Designing an antibody against an SCO5918 family protein

The surface covered by this antibody Fv lay on an SCO5918 family protein from Streptomycetaceae. It included two strands near the N-terminus, bearing valines and a phenylalanine, and the turn between them. Beside these were the end of a helix and a charged loop leading into another helix.

Target sequence: MRCVIAGVAFDLTKDGVVAAMKGVKAEPATGVYVIVGRGHYPVKQVGEVVTGQDRRDFTATEVARAMTRLGFTVRDAAAEAAARELTPLEAASAMLGTPMSA

Starting antibody: VH: QVQLVQSGAEVKKPGASVKVSCKASGYTFTGGPMHWVRQAPGQGLEWMGYIILNNGITSYHQNFKDRVTMTRDTSISTAYMELSRLRSDDTAVYYCARLPRRRGGGNGLDIWGQGTTVTVSS VL: DIVMSQSPSSLSASVGDRVTITCKSSQSLYYEYRDKNLLAWYQQKPGKSPKLLIYWASSRESGVPDRFSGSGSGTDFTLTISSLQPEDFATYYCQQSADHITFGQGTKLEIK

Backbone model:
């Protein structure tokens, strides 16, 4: 599949991305990340590894779009953290010492 | 200083193969893809493909995909292009060229090797 | 492949002239995610490698004189040399990077 990253088209495949990320330690994911195998990789880390370009030369959006088109799961750690803030009911339950249901 | 130094001129017969080397210095070798472009005598520029130097992923133009192989050896900062089953119309100057690292990106090839002349004749 | 058509194929001009070279692509080169056009310009002198002048249609490469400028968008692009110098006599190529890489056929700029 053809993806433009930092002004150049790259031919990417899901298997090619999996192979490129093999043995790569995930950086801390504080923003948009992609799930590759068991790893949760910041999208900019994946873009840098796969294209060999500096992460300052492309956007998280460029890489996130490409990974989604290849069939990877893309998440946002900040949005997930915000979504886990207690609802008013959950907050009320915690104040009364009632266990929150799963 | 940033430069790409290519192997010397080659004279080949039809049906042979040629392997051109491209050695990088003055920058991080794996910091971007390496492109290969050729130019027949008196003609324009023809893109052949690229290799992503940190992982070895390649993409070839369909005109070359069954005859070209691009590889690299990161331990000596060198990229290679091999073209097999040579024909007389493969006579050209072969260039390696890098896609630069620059803040905000960019689509131009900023550093080119000096070129390797490959002559294919009977 | 995206076809890149340059005009003119050759051009004669004098030192000090303003020179315009055009490049037309068979498809739009506009990339909305960066708000950029994926086009570059190169200069090539006989026996030498191409030299990058312009990237992203209008961004001048470091060390390229101010007299070189790029403009245009979508499918129509222009390289302008505002005051031609003796060292500017060369062949000029446009290049797209939206779908692999394709070069224009070149424009040979000769001294009049």
């Amino acid at each position: 599949m053809r993806c433009v990253i930092a002004g150049v088209a790259f031919d990417l495949t899901k298997d090619g991305v999996v192979a490129a990320m093999k043995g790569v330690k995930a950086e801390p994911a504080t923003g948009v990340y992609v799930i590759v195998g068991r790893g949760h990789y910041p999208v900019k880390q994946v873009g840098e590894v796969v294209t060999g370009q500096d992460r300052r030369d492309f956007t998280a959006t460029e890489v996130a779009r490409a990974m989604t088109r290849l069939g990877f799961t893309v998440r946002d750690a900040a949005a997930e953290a915000a979504a886990r803030e207690l609802t008013p009911l959950e907050a009320a339950s915690a104040m009364l010492g009632t266990p929150m249901s799963a | 200083q940033v430069q790409l130094v290519q192997s010397g001129a080659e004279v080949k017969k039809p049906g042979a193969s040629v392997k051109v080397s491209c050695k990088a210095s003055g920058y991080t070798f794996t910091g971007g893809p390496m492109h290969w472009v050729r130019q027949a005598p008196g003609q324009g520029l023809e893109w052949m493909g690229y290799i992503i130097l940190n992982n070895g992923i390649t993409s070839y133009h369909q005109n070359f995909k069954d005859r070209v192989t691009m590889t690299r050896d990161t331990s000596i900062s060198t990229a290679y292009m091999e073209l097999s089953r040579l024909r007389s119309d493969d006579t050209a100057v072969y260039y390696c060229a890098r896609l630069p690292r620059r803040r905000g990106g960019g689509n131009g090839l900023d550093i080119w090797g000096q070129g390797t002349t490959v002559t294919v004749s009977s | 492949d995206i076809v890149m058509s340059q005009s003119p194929s050759s051009l004669s001009a004098s030192v000090g002239d303003r020179v315009t070279i055009t490049c037309k692509s068979s498809q739009s080169l506009y990339y909305e995610y960066r708000d950029k056009n994926l086009l570059a310009w190169y200069q090539q002198k006989p026996g030498k490698s191409p030299k990058l002048l312009i990237y992203w249609a209008s961004s001048r490469e470091s060390g390229v004189p101010d007299r070189f400028s790029g403009s245009g968008s979508g499918t129509d692009f222009t390289l302008t040399i505002s005051s031609l110098q003796p060292e500017d006599f060369a062949t000029y190529y446009c290049q797209q990077s939206a779908d692999h890489i394709t070069f224009g056929q070149g424009t040979k700029l000769e001294i009049k």

All structures and outcomes here are a model's predictions, plausible but never measured. Antibody residues are marked HC (heavy chain) or LC (light chain), and the rest belong to the target. Numbering is sequential along each chain. Each trial mutated the current lead, initially the starting antibody, and was compared with it.

1. The first trial combined HC R101F and LC Y31T. The arginine had rested against target D54, while the tyrosine touched V4 and E62, hydrogen bonding to E62 and the V4 backbone. Predicted affinity decreased sharply. The variant could not be placed reliably on the target, but losing a positive charge near an aspartate, or the tyrosine's long reach, may have been responsible.

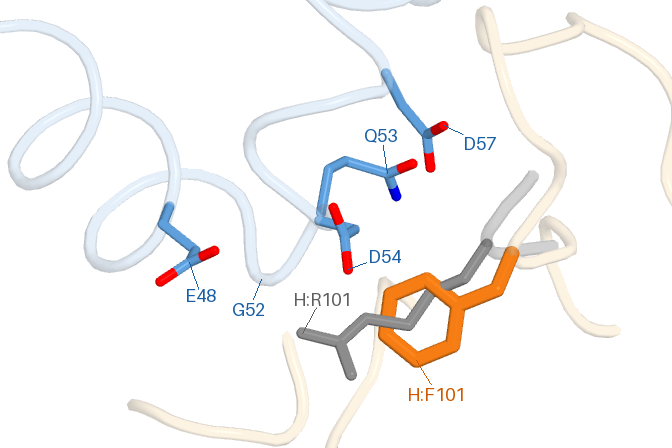
HC R101F near target G52, Q53 and D54, with the old side chain in gray, the new one in orange and target residues in blue. Throughout, dashed lines are the polar contacts of just the one model drawn; the text follows the consensus of the predictions, so the two can differ.

2. HC N55F and LC H100Y replaced an asparagine that hydrogen bonded to the backbone of target V49 and V50 and a histidine that bonded to D11. The result was a large decrease in predicted affinity, with no dependable binding geometry. Phenylalanine cannot make the asparagine's hydrogen bonds, which offered one explanation, though the tyrosine may also have fitted poorly.

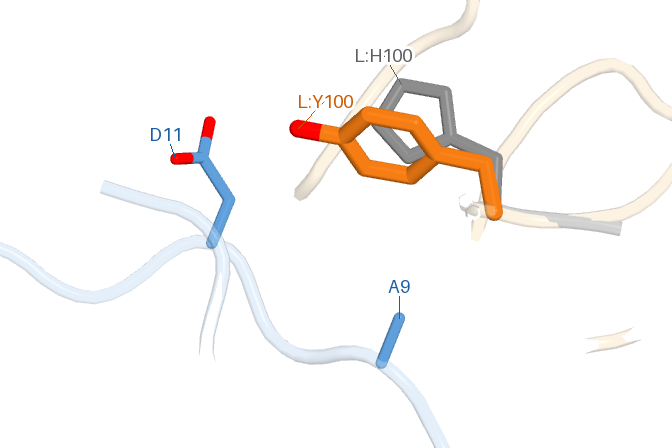
LC H100Y beside target A9 and D11.

3. Next came HC I52Y and HC N107Y. The isoleucine had nestled among target F10, V50 and T51, and the asparagine lay against G7. Predicted affinity fell steeply, and the antibody's position became uncertain. Both sites were already close to the target, so either ring could have caused crowding.

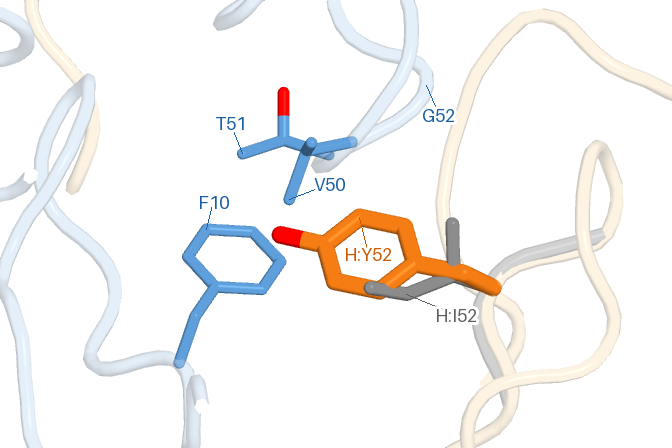
HC I52Y overlaid on the current lead's pose, with target F10, V50 and T51.

4. HC L99D changed a leucine touching target V8, and LC R34Y changed an arginine that formed a salt bridge with E62 and bonded to the D57 backbone. Together they greatly decreased predicted affinity. No trustworthy complex emerged. Placing a carboxylate against valine was probably costly, as removing the salt bridge may have been.

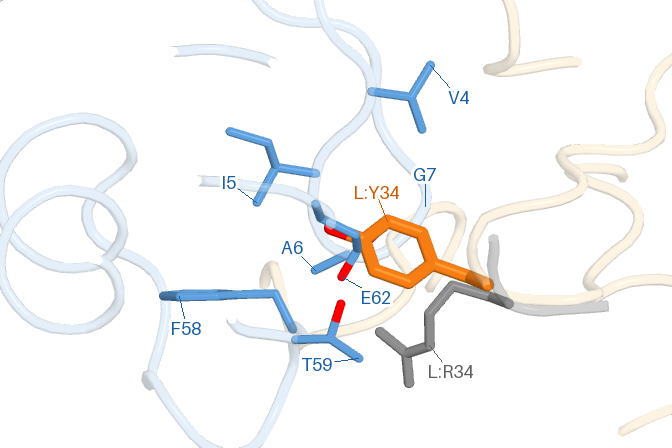
LC R34Y overlaid on the current lead's pose, near target F58, T59 and E62.

5. HC I52Y appeared again, now with HC S59Y. The isoleucine had contacted target F10, V50 and T51, and the serine hydrogen bonded to D11. Predicted affinity dropped far below that of the current lead, with no clear placement. Tyrosine at HC 52 may have been too bulky, although it was never tested alone.

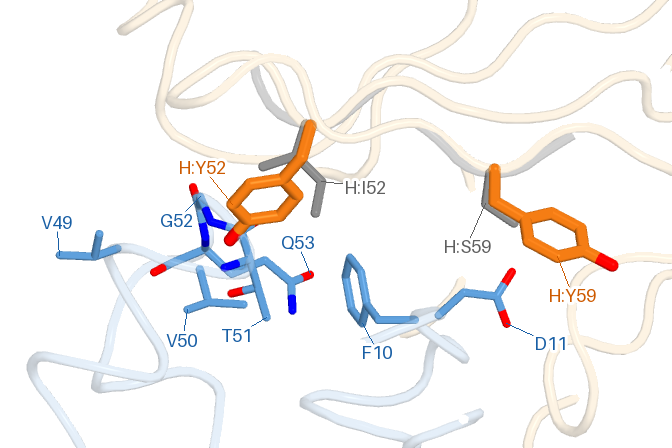
HC I52Y and HC S59Y overlaid on the current lead's pose, with target F10, D11, V50 and T51.

6. HC P33Y and HC N107S replaced a proline against target F10 and the asparagine against G7. Predicted affinity increased, and both mutations entered the current lead. The tyrosine touched V8, F10 and Q53 and hydrogen bonded to Q53 and the T51 backbone, while the serine made no lasting contact. Elsewhere, HC R103 gained a salt bridge with D57, and HC G32 lost its backbone bond to G52. Fuller coverage of the hydrophobic strand surface may have helped, but the smaller serine could also have contributed.

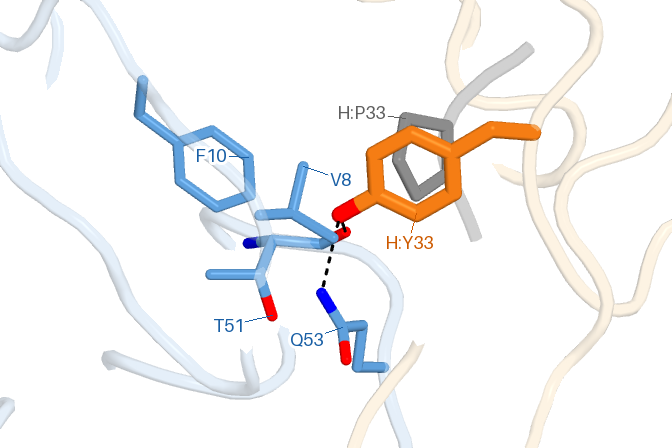
HC P33Y among target V8, F10, T51 and Q53.

7. HC N55H was paired with the reversion HC S107N. The asparagine at HC 55 had bonded to the target V49 backbone, and the serine had no stable partner. Predicted affinity decreased. The histidine lay against A20 and V50 and bonded to the V49 and V50 backbone, while HC N107 only grazed G7. HC R101 lost its bond to the G52 backbone. The histidine's added contacts did not explain the decline.

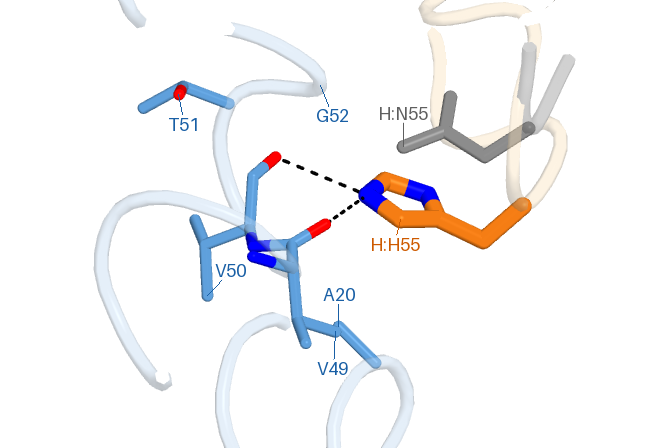
HC N55H beside target A20, V49 and V50.

8. This trial made HC R103Y and LC H100P. The arginine had formed a salt bridge with target D57 while lying against the similarly charged R56, and the histidine touched R2 and bonded to D11. A steep decrease in predicted affinity followed, without a reliable pose. The salt bridge may have outweighed any repulsion from R56, or proline may have distorted the light-chain loop.

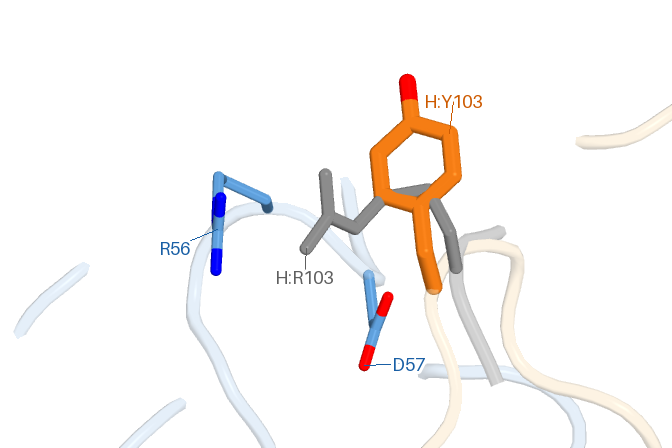
HC R103Y with target R56 and D57.

9. HC R101Y and HC R103L removed arginines from the third heavy-chain loop. The former had bonded to the target G52 backbone, and the latter contacted R56 and D57. Predicted affinity was much lower, and the binding arrangement was unresolved. The loop plausibly needed positive charge opposite the acidic D54 and D57.

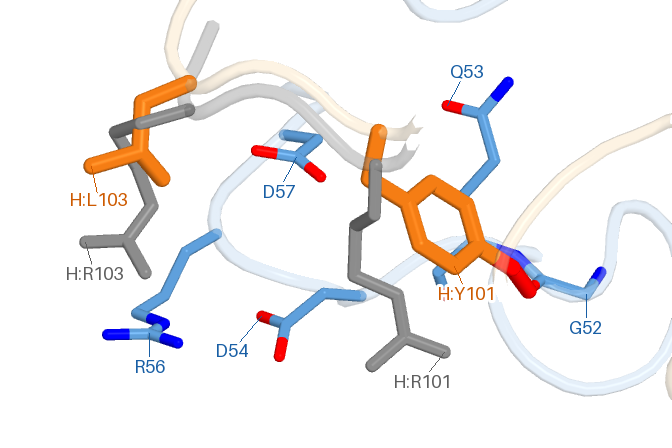
HC R101Y and HC R103L near target G52, D54, R56 and D57.

10. HC R103N shortened the residue paired with target D57, while LC A98L enlarged an alanine that brushed V4 and A9. Predicted affinity decreased greatly, leaving no convincing pose. Asparagine could not preserve the salt bridge, and leucine may have lacked room beside the strands.

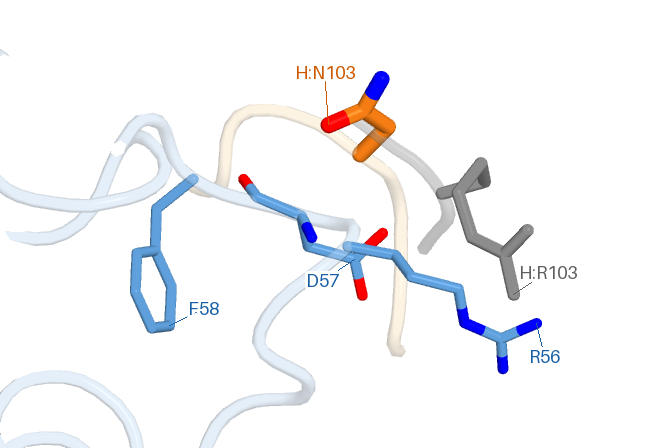
HC R103N overlaid on the current lead's pose, with target R56, D57 and F58.

11. LC E61A changed a glutamate with no persistent target contact, and LC H100G removed the histidine side chain that met target R2 and D11. Predicted affinity was essentially unchanged, and the current lead stayed. The alanine also lacked a partner, and the glycine just skimmed A9. The histidine's contacts therefore seemed dispensable, so their loss alone was unlikely to explain trials 2 and 8.

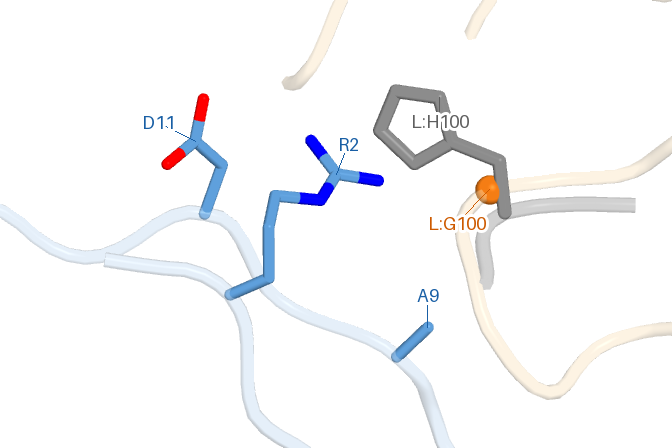
LC H100G near target R2, A9 and D11.

12. HC G105N and LC L38V altered a glycine lightly touching target A6 and D57 and a leucine resting on V4 and G7. The pair brought a large decrease in predicted affinity, and no well-defined complex. The heavy-chain loop may have needed glycine's flexibility, or valine may have been too short to reach the target.

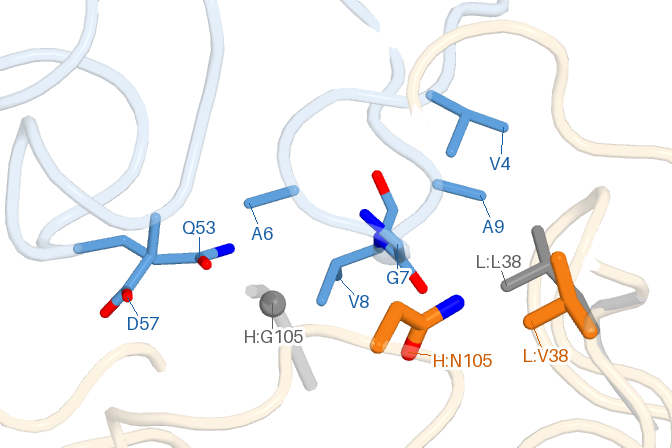
HC G105N and LC L38V overlaid on the current lead's pose, with target V4, A6, G7 and D57.

13. HC Y33L was combined with HC N55H. The tyrosine had contacted target V8, F10, T51 and Q53, and the asparagine bonded to the V49 backbone. Predicted affinity increased greatly, making this the current lead. Leucine touched only F10, while histidine again met A20 and V50 and bonded to the V49 and V50 backbone. Nearby, HC Y50 and HC N54 regained bonds to the backbone of D11 and V49, respectively, and HC I57 reached G16. Since histidine made the same contacts in trial 7, its value may have depended on having leucine at HC 33, serine at HC 107, or both.

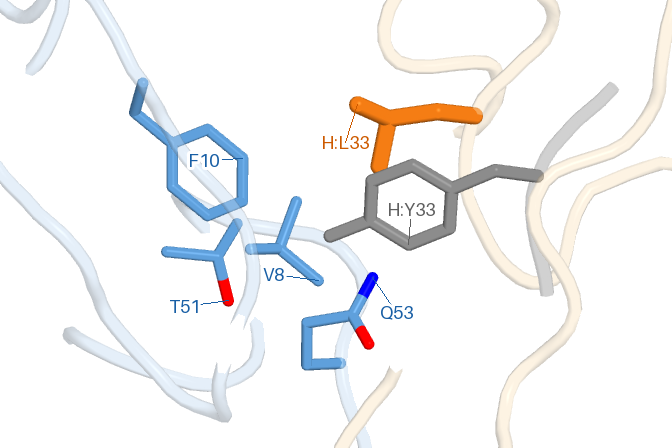
HC Y33L among target V8, F10, T51 and Q53.

14. HC L33H and HC H55W replaced the leucine on target F10 and the histidine at A20, V49 and V50. Predicted affinity fell sharply. HC H33 touched V8 and bonded to the T51 backbone, while the tryptophan lay against V24 and V49 without its predecessor's hydrogen bonds. HC Y50 and HC I52 both lost F10, suggesting that the new rings had displaced the heavy chain from this hydrophobic patch.

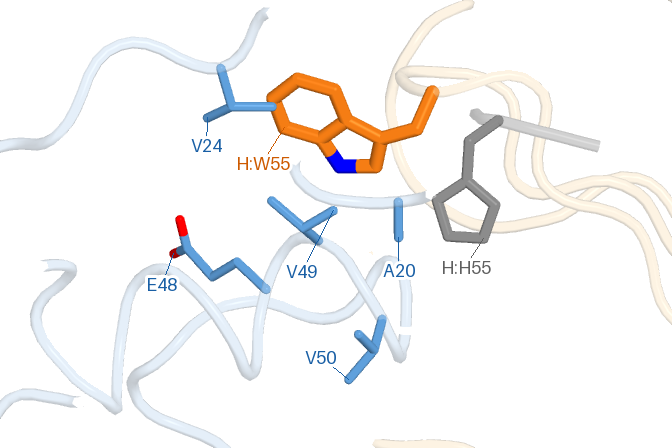
HC H55W near target A20, V24, V49 and V50.

15. LC Y31H came with LC D99I. The tyrosine had covered target V4, A6 and G7, bonding to E62 and the A6 and G7 backbone, and the aspartate formed a salt bridge with R2. There was a large decrease in predicted affinity. Histidine still touched V4 and G7, and isoleucine leaned on R2, but the hydrogen bonds and salt bridge were gone. Simple contact apparently could not replace those polar interactions.

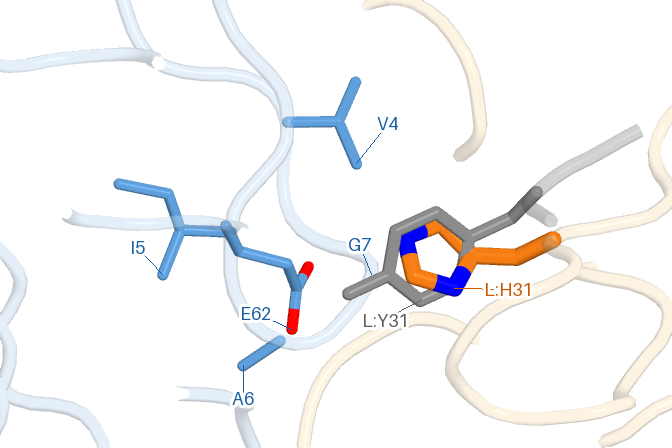
LC Y31H with target V4, A6, G7 and E62.

16. LC R34Y and LC D99E changed an arginine bonded to the backbone of target R56 and D57 and the aspartate paired with R2. Predicted affinity decreased steeply. The tyrosine contacted D57 and F58 and bonded to their backbone, but the glutamate scarcely met R2 or A9, and HC R103 lost its salt bridge with D57. The lost charge pairs were a likely cause, with glutamate perhaps too long to pair as aspartate had.

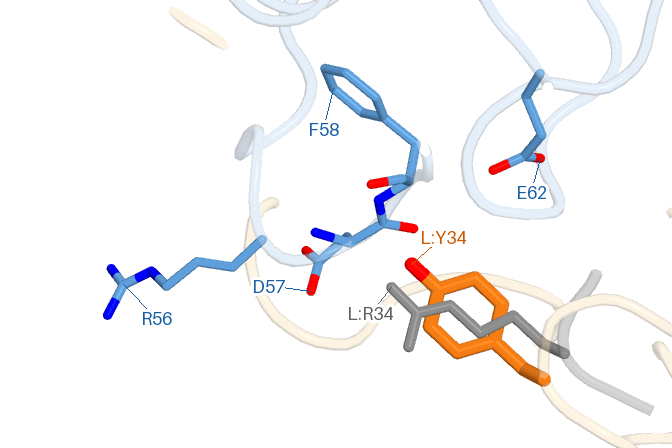
LC R34Y beside target R56, D57 and F58.

17. HC S107N and LC Y31R replaced the serine, which had no regular contact, and the tyrosine spanning target V4, A6, G7 and E62. Predicted affinity dropped by a wide margin. The asparagine only brushed G7, and the arginine kept just V4. LC R34 gained a salt bridge with E62, but HC R103 lost its own with D57, and HC G106 lost a backbone bond to A6. Either mutation may have loosened the fit around the target's turn.

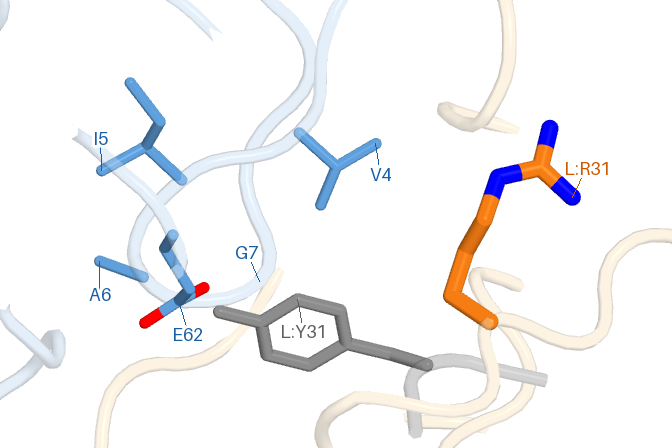
LC Y31R near target V4, A6, G7 and E62.

The best design in the series was the variant from trial 13. It differed from the start by HC P33L, HC N55H and HC N107S, and had a confidently modelled interface and much higher predicted affinity.

Final antibody: VH: QVQLVQSGAEVKKPGASVKVSCKASGYTFTGGLMHWVRQAPGQGLEWMGYIILNHGITSYHQNFKDRVTMTRDTSISTAYMELSRLRSDDTAVYYCARLPRRRGGGSGLDIWGQGTTVTVSS VL: DIVMSQSPSSLSASVGDRVTITCKSSQSLYYEYRDKNLLAWYQQKPGKSPKLLIYWASSRESGVPDRFSGSGSGTDFTLTISSLQPEDFATYYCQQSADHITFGQGTKLEIK

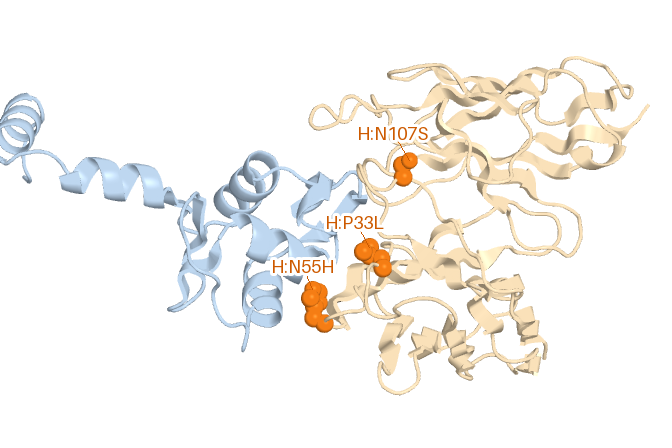
The whole final complex, with the target in pale blue, the antibody in pale orange and the side chains of HC P33L, HC N55H and HC N107S as orange spheres.

For this target, the predictions favored a hydrophobic cover over F10 and V8, supplied by HC L33, HC Y50, HC I52 and HC L99. At the helix end, they favored side chains able to hydrogen bond to the V49 and V50 backbone, as HC N54 and HC H55 did between them. The best combination joined that histidine to leucine at HC 33 and a small serine at HC 107. Because mutations came in pairs, these preferences are best read together.

Around that core, the predictions favored tyrosine at LC 31 and leucine at LC 38 over target V4 and G7, arginines at HC 101, HC 103 and LC 34 along the charged loop, and a short acidic side chain at LC 99 facing R2. LC 100 appeared able to do without its side chain. The changes to avoid, judging by predicted affinity, were large aromatic rings at HC 52 and HC 55, a charge against V8, and substitutions that gave up the hydrogen bonds of LC Y31 or the salt bridges to R2 and D57.